Scientist: The target is a SnoaL-like protein from Cyclobacteriaceae, possibly just one domain of it.

Target sequence: MLKTQLSTILFVLLLSFTAKGQIESNIINAAHAYARAQINSDVEAILNFTHPGLIEQAGGREEMKKTWQKIYDNQQSKGIRLQEFRVKEPIQHTRSSGEIHALVPVVTTSKVPGGQLITETNLIAVSEEGNDRWYFLETTSIDERNVTKVLEKWDGSLILPFKKAPVFKEDKK

Starting minibinder: MKEEEEKKLEKLLEEKWDELLEFVGLIFGGFPHIFYRMIVEKDEELVKIVRKIAKQIVRNRLKKEE

Predicted complex (target, then binder):
């Protein structure tokens, strides 16, 4: 009796760990795919990771695609390029009103005139429960005052980290 | 007249420019942080690109207030 109850409790705990690990793996895998899309300037993939409400506010998918291309062309003409987009752990996630929300730490490195800019920041990952579709928001411009204007179901259970200033690494010459 | 509506839009855009730049970052799903600090305010061409989206955001906000 007592040994059987302990074995059952241990088995349930193991199953719980497996389920939690799967959700985190799905988030991290999606974040890596998003990072690759950004590194490759893959606008179609980036738009697939962009919340439909944001696309609509920007004037639709085609308009947003044109704007991305113009911005990339401008950056390229100035010698600016995203060089590294590194996904870090640990992540945090929660459920709110039928959505999964996550904070995903990232480090980005951009080539700029005279050197590199290195930024430690976070992504918010969003999915509807029962859906394997992920959307990402970069949070450099996000705080508790404005996050709900995009994510209406954001409930504050995830704490947005304190903002870090970017670091400039000068080229040697 | 139409001019009054355009003046209201331009006034809001100017008053809220810094906040609108932050929202443009959200709308485009994570423009590099450096875009806002080093390029947007110094590049007239990039500013025009960003103002177009910012104007759309302000228009949508004004419609919701009606």
């Amino acid at each position: 009796m007592l040994k059987t109850q302990l074995s059952t409790i241990l088995f349930v705990l193991l199953l719980s760990f497996t389920a939690k690990g799967q959700i985190e793996s799905n988030i991290i895998n999606a974040a890596h795919a998003y990072a690759r899309a950004q590194i490759n300037s893959d606008v179609e993939a980036i738009l697939n990771f962009t919340h439909p409400g944001l696309i609509e506010q920007a004037g639709g998918r085609e308009e947003m695609k044109k704007t991305w291309q113009k911005i990339y062309d401008n950056q390229q003409s100035k010698g600016i390029r995203l060089q590294e987009f590194r996904v870090k752990e640990p992540i945090q996630h929660t459920r709110s009103s039928g959505e999964i929300h996550a904070l995903v730490p990232v480090v980005t490195t951009s080539k700029v005139p005279g050197g590199q800019l290195i930024t430690e920041t976070n992504l918010i990952a969003v999915s509807e429960e029962g859906n394997d579709r992920w959307y990402f928001l970069e949070t450099t411009s996000i705080d508790e005052r404005n996050v709900t204007k995009v994510l209406e179901k954001w409930d504050g259970s995830l704490i947005l980290p304190f903002k870090k200033a970017p670091v400039f690494k000068e080229d040697k010459k | 007249m139409k001019e009054e509506e355009e003046k209201k839009l331009e006034k809001l855009l100017e008053e809220k420019w810094d906040e609108l730049l932050e929202f443009v970052g959200l709308i485009f799903g994570g423009f590099p942080h450096i875009f806002y600090r080093m390029i947007v305010e110094k590049d007239e061409e990039l500013v025009k690109i960003v103002r177009k989206i910012a104007k759309q955001i302000v228009r949508n906000r004004l419609k919701k207030e009606e």

What is the site like?

Colleague: It is largely helical, with hydrophobic target residues such as Leu54, Trp68 and Ile71 among polar ones, bordered by strands and loops. All structures and effects here come from computation, with no experimental measurement.

Scientist: Ile27, in the binder's first helix, rests against target Leu54. What does Ile27→Tyr do?

Colleague: Predicted binding is about the same, so the starting design remains the current lead. Tyrosine keeps Leu54 and hydrogen-bonds to target Gln57, but binder Phe31 loses target Trp68, perhaps offsetting the gain.

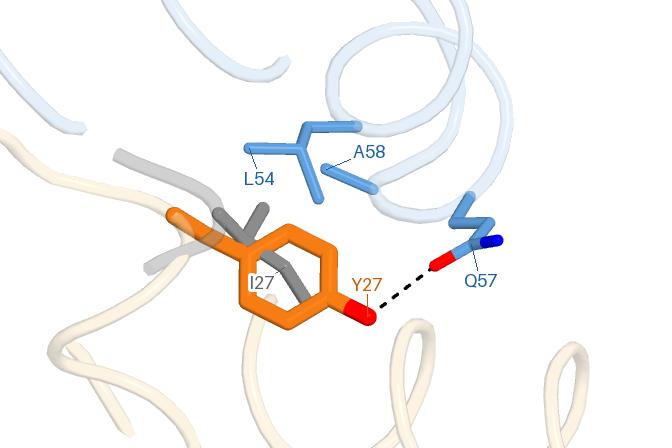
Ile27→Tyr beside Leu54, Gln57 and Ala58, with the old side chain gray, the new one orange and target residues blue. Here and below, any dashes link polar atoms that lie close in one sampled model; the text counts only contacts that most of the models share.

Scientist: Binder loop residue Gly30 grazes target Tyr34, Gln38 and Glu138. How about Gly30→Ala?

Colleague: It is predicted to be tolerated, without gain, and is not kept. Alanine only brushes Gln38, so its methyl seems to add little.

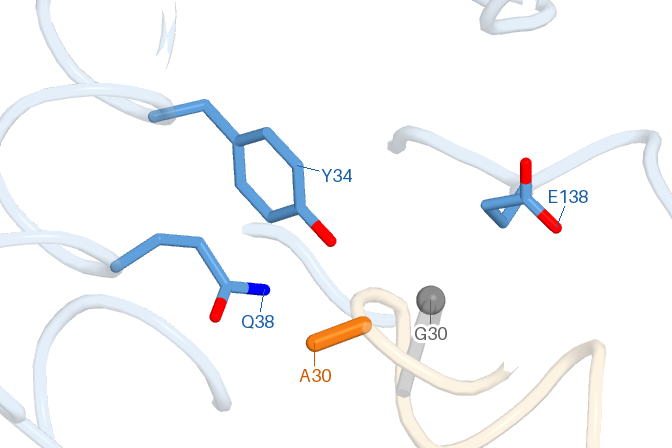
Gly30→Ala near target Tyr34, Gln38 and Glu138.

Scientist: Asn60, in the binder's third helix, hardly reaches target Gln57. And Asn60→Tyr?

Colleague: Predicted binding is much stronger, and this candidate becomes the current lead. Tyrosine lies against target Glu56 and Gln57 and hydrogen-bonds to Glu56. Its broad ring probably covers surface that asparagine cannot reach. Binder Leu26 also gains a backbone hydrogen bond with target Glu138.

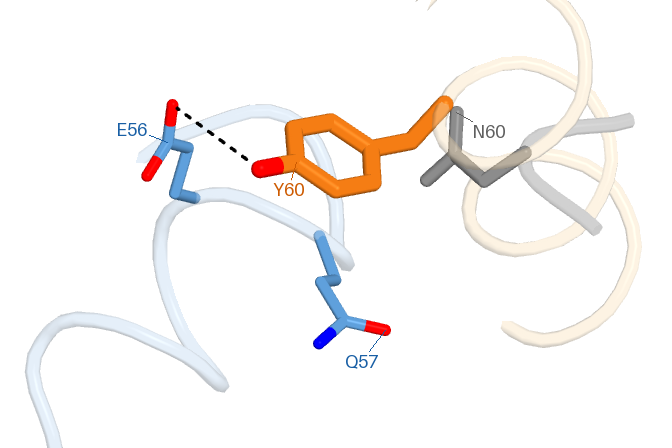
Asn60→Tyr with target Glu56 and Gln57.

Scientist: Besides that bond, Leu26 in the first helix contacts target Leu54 and Ile142. What happens with Leu26→Phe?

Colleague: The prediction hardly moves, so leucine stays. The ring additionally reaches target Leu137, Asn146, Val147 and Val150, but the bond to Glu138 disappears. Extra packing may merely compensate for it.

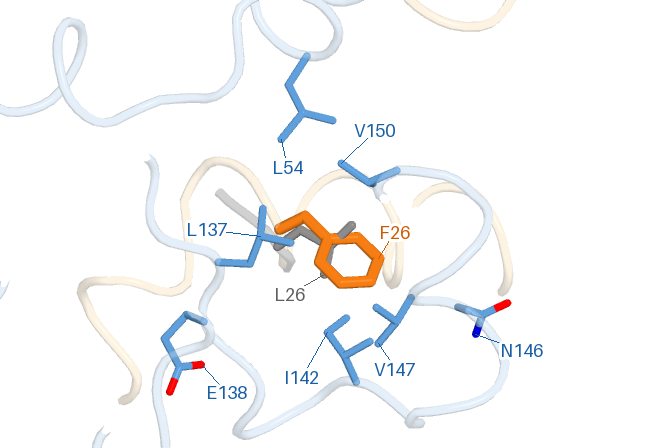
Leu26→Phe among target Leu54, Leu137, Glu138, Ile142, Asn146, Val147 and Val150.

Scientist: In the same helix, Glu19 forms a salt bridge with target Lys149. What about Glu19→Ser?

Colleague: It is predicted to be tolerated, though not adopted. Serine loses the bridge and just skims target Asn146 and Lys149. The charge pair apparently contributes little, as is common when water competes for both partners.

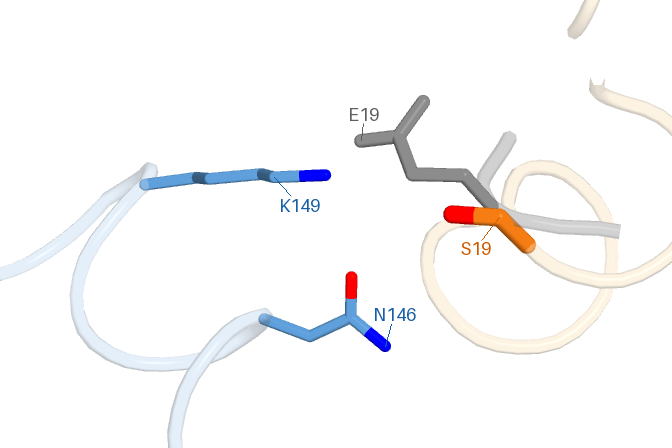
Glu19→Ser near target Asn146 and Lys149.

Scientist: Gln56, in the binder's third helix, sits against target Ala58 and Gly59. How does Gln56→Asn fare?

Colleague: It is expected to help, and joins Tyr60 in the current lead. Asparagine keeps those contacts and hydrogen-bonds to the backbone of Ala58. The shorter side chain likely places its amide better.

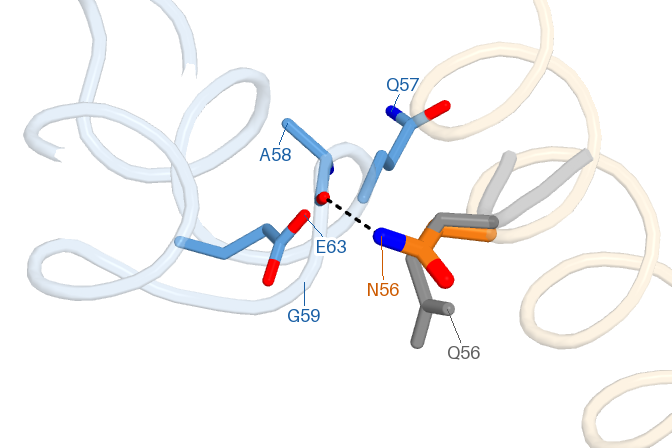
Gln56→Asn beside target Gln57, Ala58, Gly59 and Glu63.

Scientist: Gly29, in the binder's loop, makes only glancing contact with target Glu138. What does Gly29→Pro do?

Colleague: This candidate is predicted to bind better and takes over as the current lead. Proline nestles against target Gln38, Trp68, Phe85 and Glu138, although binder Phe28 loses target Met64 and Thr67. A side chain here plausibly fills space that glycine leaves empty.

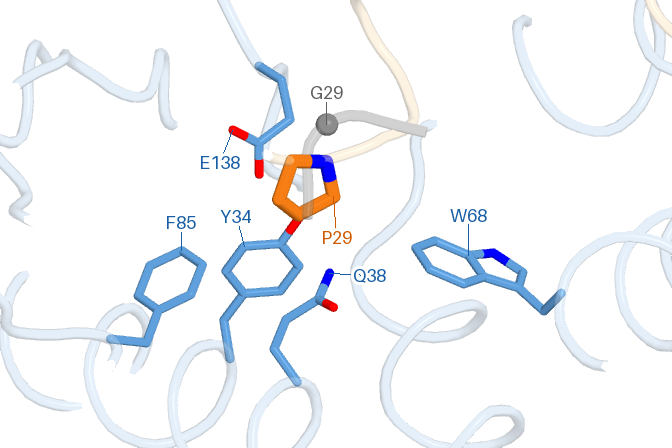
Gly29→Pro, with the old binder laid onto the new pose, near target Tyr34, Gln38, Trp68, Phe85 and Glu138.

Scientist: Ile49, in the binder's third helix, leans on target Lys70 and Ile71. And Ile49→Val?

Colleague: Predicted binding is far weaker, so isoleucine stays. Valine retains Lys70 but misses Ile71, suggesting that the extra carbon is needed to reach that hydrophobic partner.

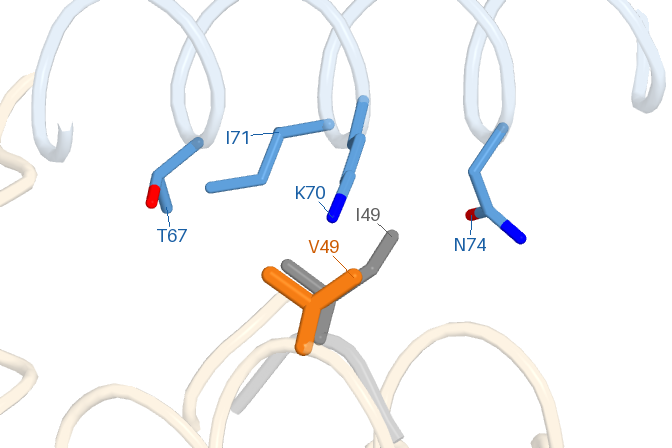
Ile49→Val facing target Thr67, Lys70, Ile71 and Asn74.

Scientist: Glu41, in the binder's second helix, has no lasting contact with the target. What about Glu41→Asp?

Colleague: It is expected to hurt and is dropped. Aspartate makes no steady contact either. Its lower helix propensity might matter, but the contacts offer no clear explanation.

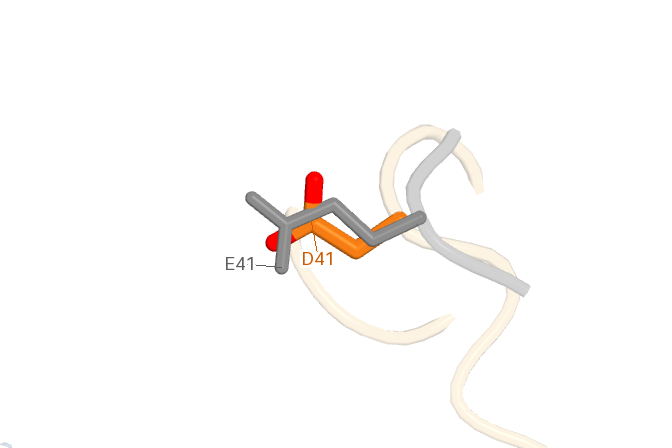
Glu41→Asp, with no target residue close enough to draw.

Scientist: Glu45, in the binder's third helix, hydrogen-bonds to target Asn74. How does Glu45→Thr do?

Colleague: The candidate is predicted to bind worse, leaving the current lead in place. Threonine scarcely meets Asn74 and is probably too short to keep the bond. Binder Pro29 also loses target Gln38 and Phe85.

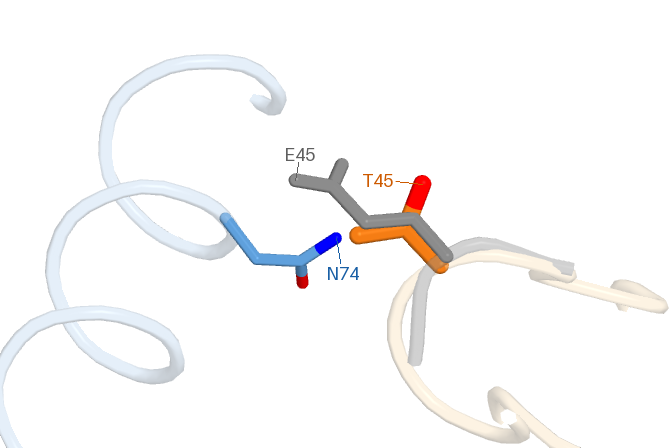
Glu45→Thr beside target Asn74.

Scientist: In the current lead, Phe31 of the second helix only brushes target Thr140 and Ser141. What follows from Phe31→Glu?

Colleague: It is predicted to be very damaging and is discarded. Glutamate just grazes target Ser110, the binder shifts, and its Pro29 loses target Gln38, Phe85 and Glu138. The ring may support the neighbouring loop in a way a charged group cannot.

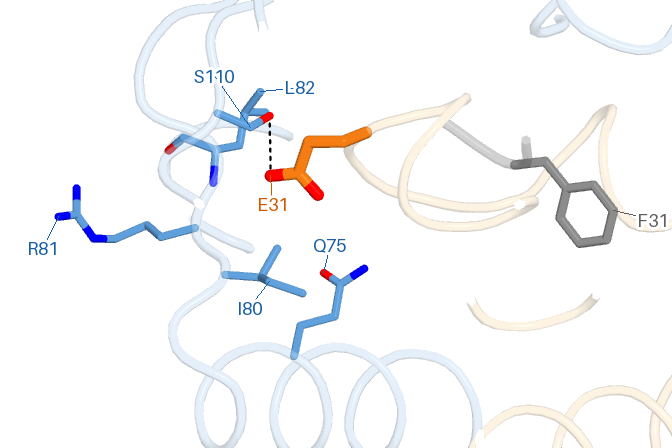
Phe31→Glu, with the old binder laid onto the new pose, near target Gln75, Ile80, Arg81, Leu82 and Ser110.

Scientist: Leu13, in the binder's first helix, makes no persistent target contact. And Leu13→Val?

Colleague: Predicted binding is weaker, so leucine is retained. Valine also stays off the target, yet hydrogen bonds from binder Glu22 to target Asn146 and binder Leu26 to target Glu138 vanish. Valine suits helices less well and may disturb this one.

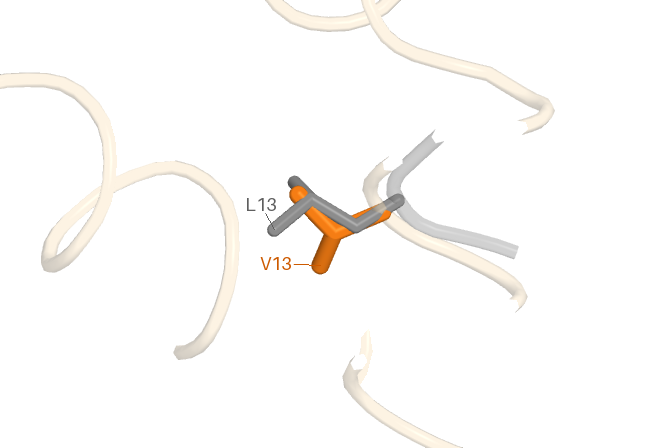
Leu13→Val, with no target residue near enough to show.

Scientist: Binder Pro29 touches target Gln38, Trp68, Phe85 and Glu138. What does Pro29→Gln do?

Colleague: Predicted binding is essentially unchanged, and proline stays. Glutamine keeps Gln38 and Glu138 and trades the aromatic partners for target Leu82, while binder Phe28 regains target Met64 and Thr67. Occupying this space therefore seems more important than proline's rigidity.

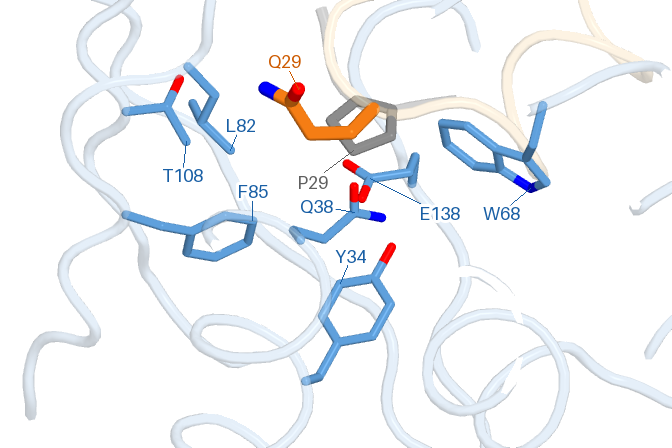
Pro29→Gln among target Tyr34, Gln38, Trp68, Leu82, Phe85, Thr108 and Glu138.

Scientist: Leu62, in the binder's third helix, has no steady partner on the target. How about Leu62→Met?

Colleague: It is predicted to be tolerated but brings no benefit, and is set aside. Methionine likewise stays clear, and is presumably a comparable hydrophobic substitute.

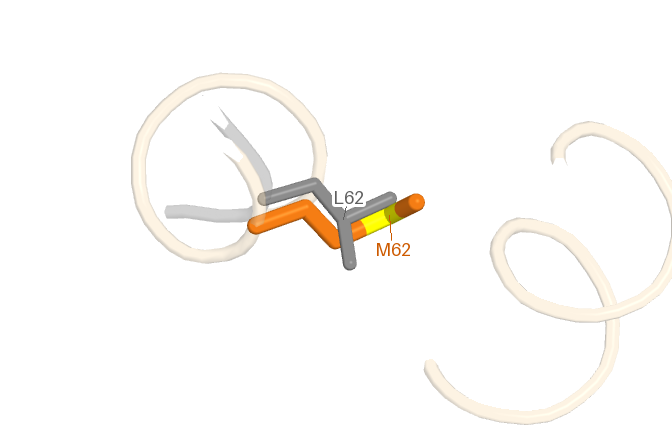
Leu62→Met, with no target residue within drawing range.

Scientist: Met38, in the binder's second helix, also lacks stable target contacts. What happens with Met38→Ala?

Colleague: The mutation is expected to hurt and is not carried forward. Alanine gains no contact, the pose moves, and binder Glu22 and Leu26 lose their hydrogen bonds to target Asn146 and Glu138. Methionine's bulk may help hold the binder's helices in position.

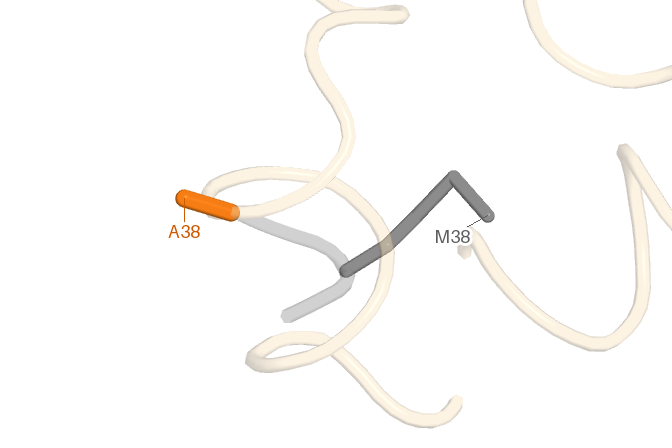
Met38→Ala, with the old binder laid onto the new pose and no target residue close enough to draw.

Scientist: Arg37, in that same helix, hydrogen-bonds to target Asn74 and lies against Ile80. And Arg37→Tyr?

Colleague: This candidate is predicted to bind much worse, so arginine stays. Tyrosine contacts target Lys78 and Ile80 but loses the Asn74 bond. A rigid ring probably cannot match arginine's flexible, polar reach.

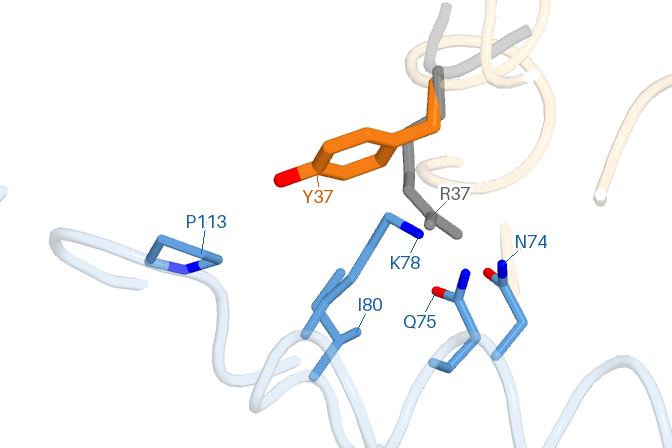
Arg37→Tyr near target Asn74, Gln75, Lys78, Ile80 and Pro113.

Scientist: Which design comes out best overall?

Colleague: The one combining Asn60→Tyr, Gln56→Asn and Gly29→Pro. Its predicted binding is far stronger than the starting design's, and its interface is modelled with confidence.

Final sequence: MKEEEEKKLEKLLEEKWDELLEFVGLIFPGFPHIFYRMIVEKDEELVKIVRKIAKNIVRYRLKKEE

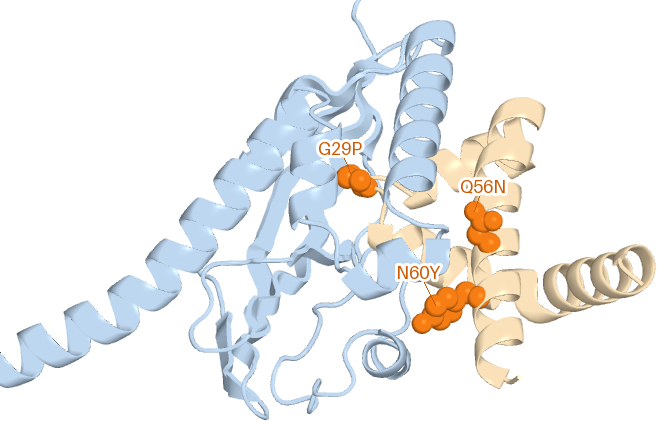
The final complex, with the target pale blue, the binder pale orange and side chains differing from the start as orange spheres.

Scientist: So what does this target want from a binder?

Colleague: The predictions favor hydrophobic packing flanked by well-placed hydrogen bonds. Binder Phe23, Leu26 and Ile27 gather around target Leu54, while binder Phe28 covers target Trp68 and Ile71. Position 29 does well with proline or glutamine against target Gln38 and Glu138, and position 49 with isoleucine reaching target Ile71. Tyrosine at 60 suits target Glu56 and Gln57, asparagine at 56 suits the target's Ala58 backbone, and long polar side chains at 37 and 45 suit target Asn74.

They argue against shortening binder residues 45 or 49, putting glutamate at 31 or tyrosine at 37, and expecting gains from larger rings at 26 or 27. They also favor keeping binder Leu13, Met38 and Glu41, where smaller replacements weaken predicted binding even without steady target contact.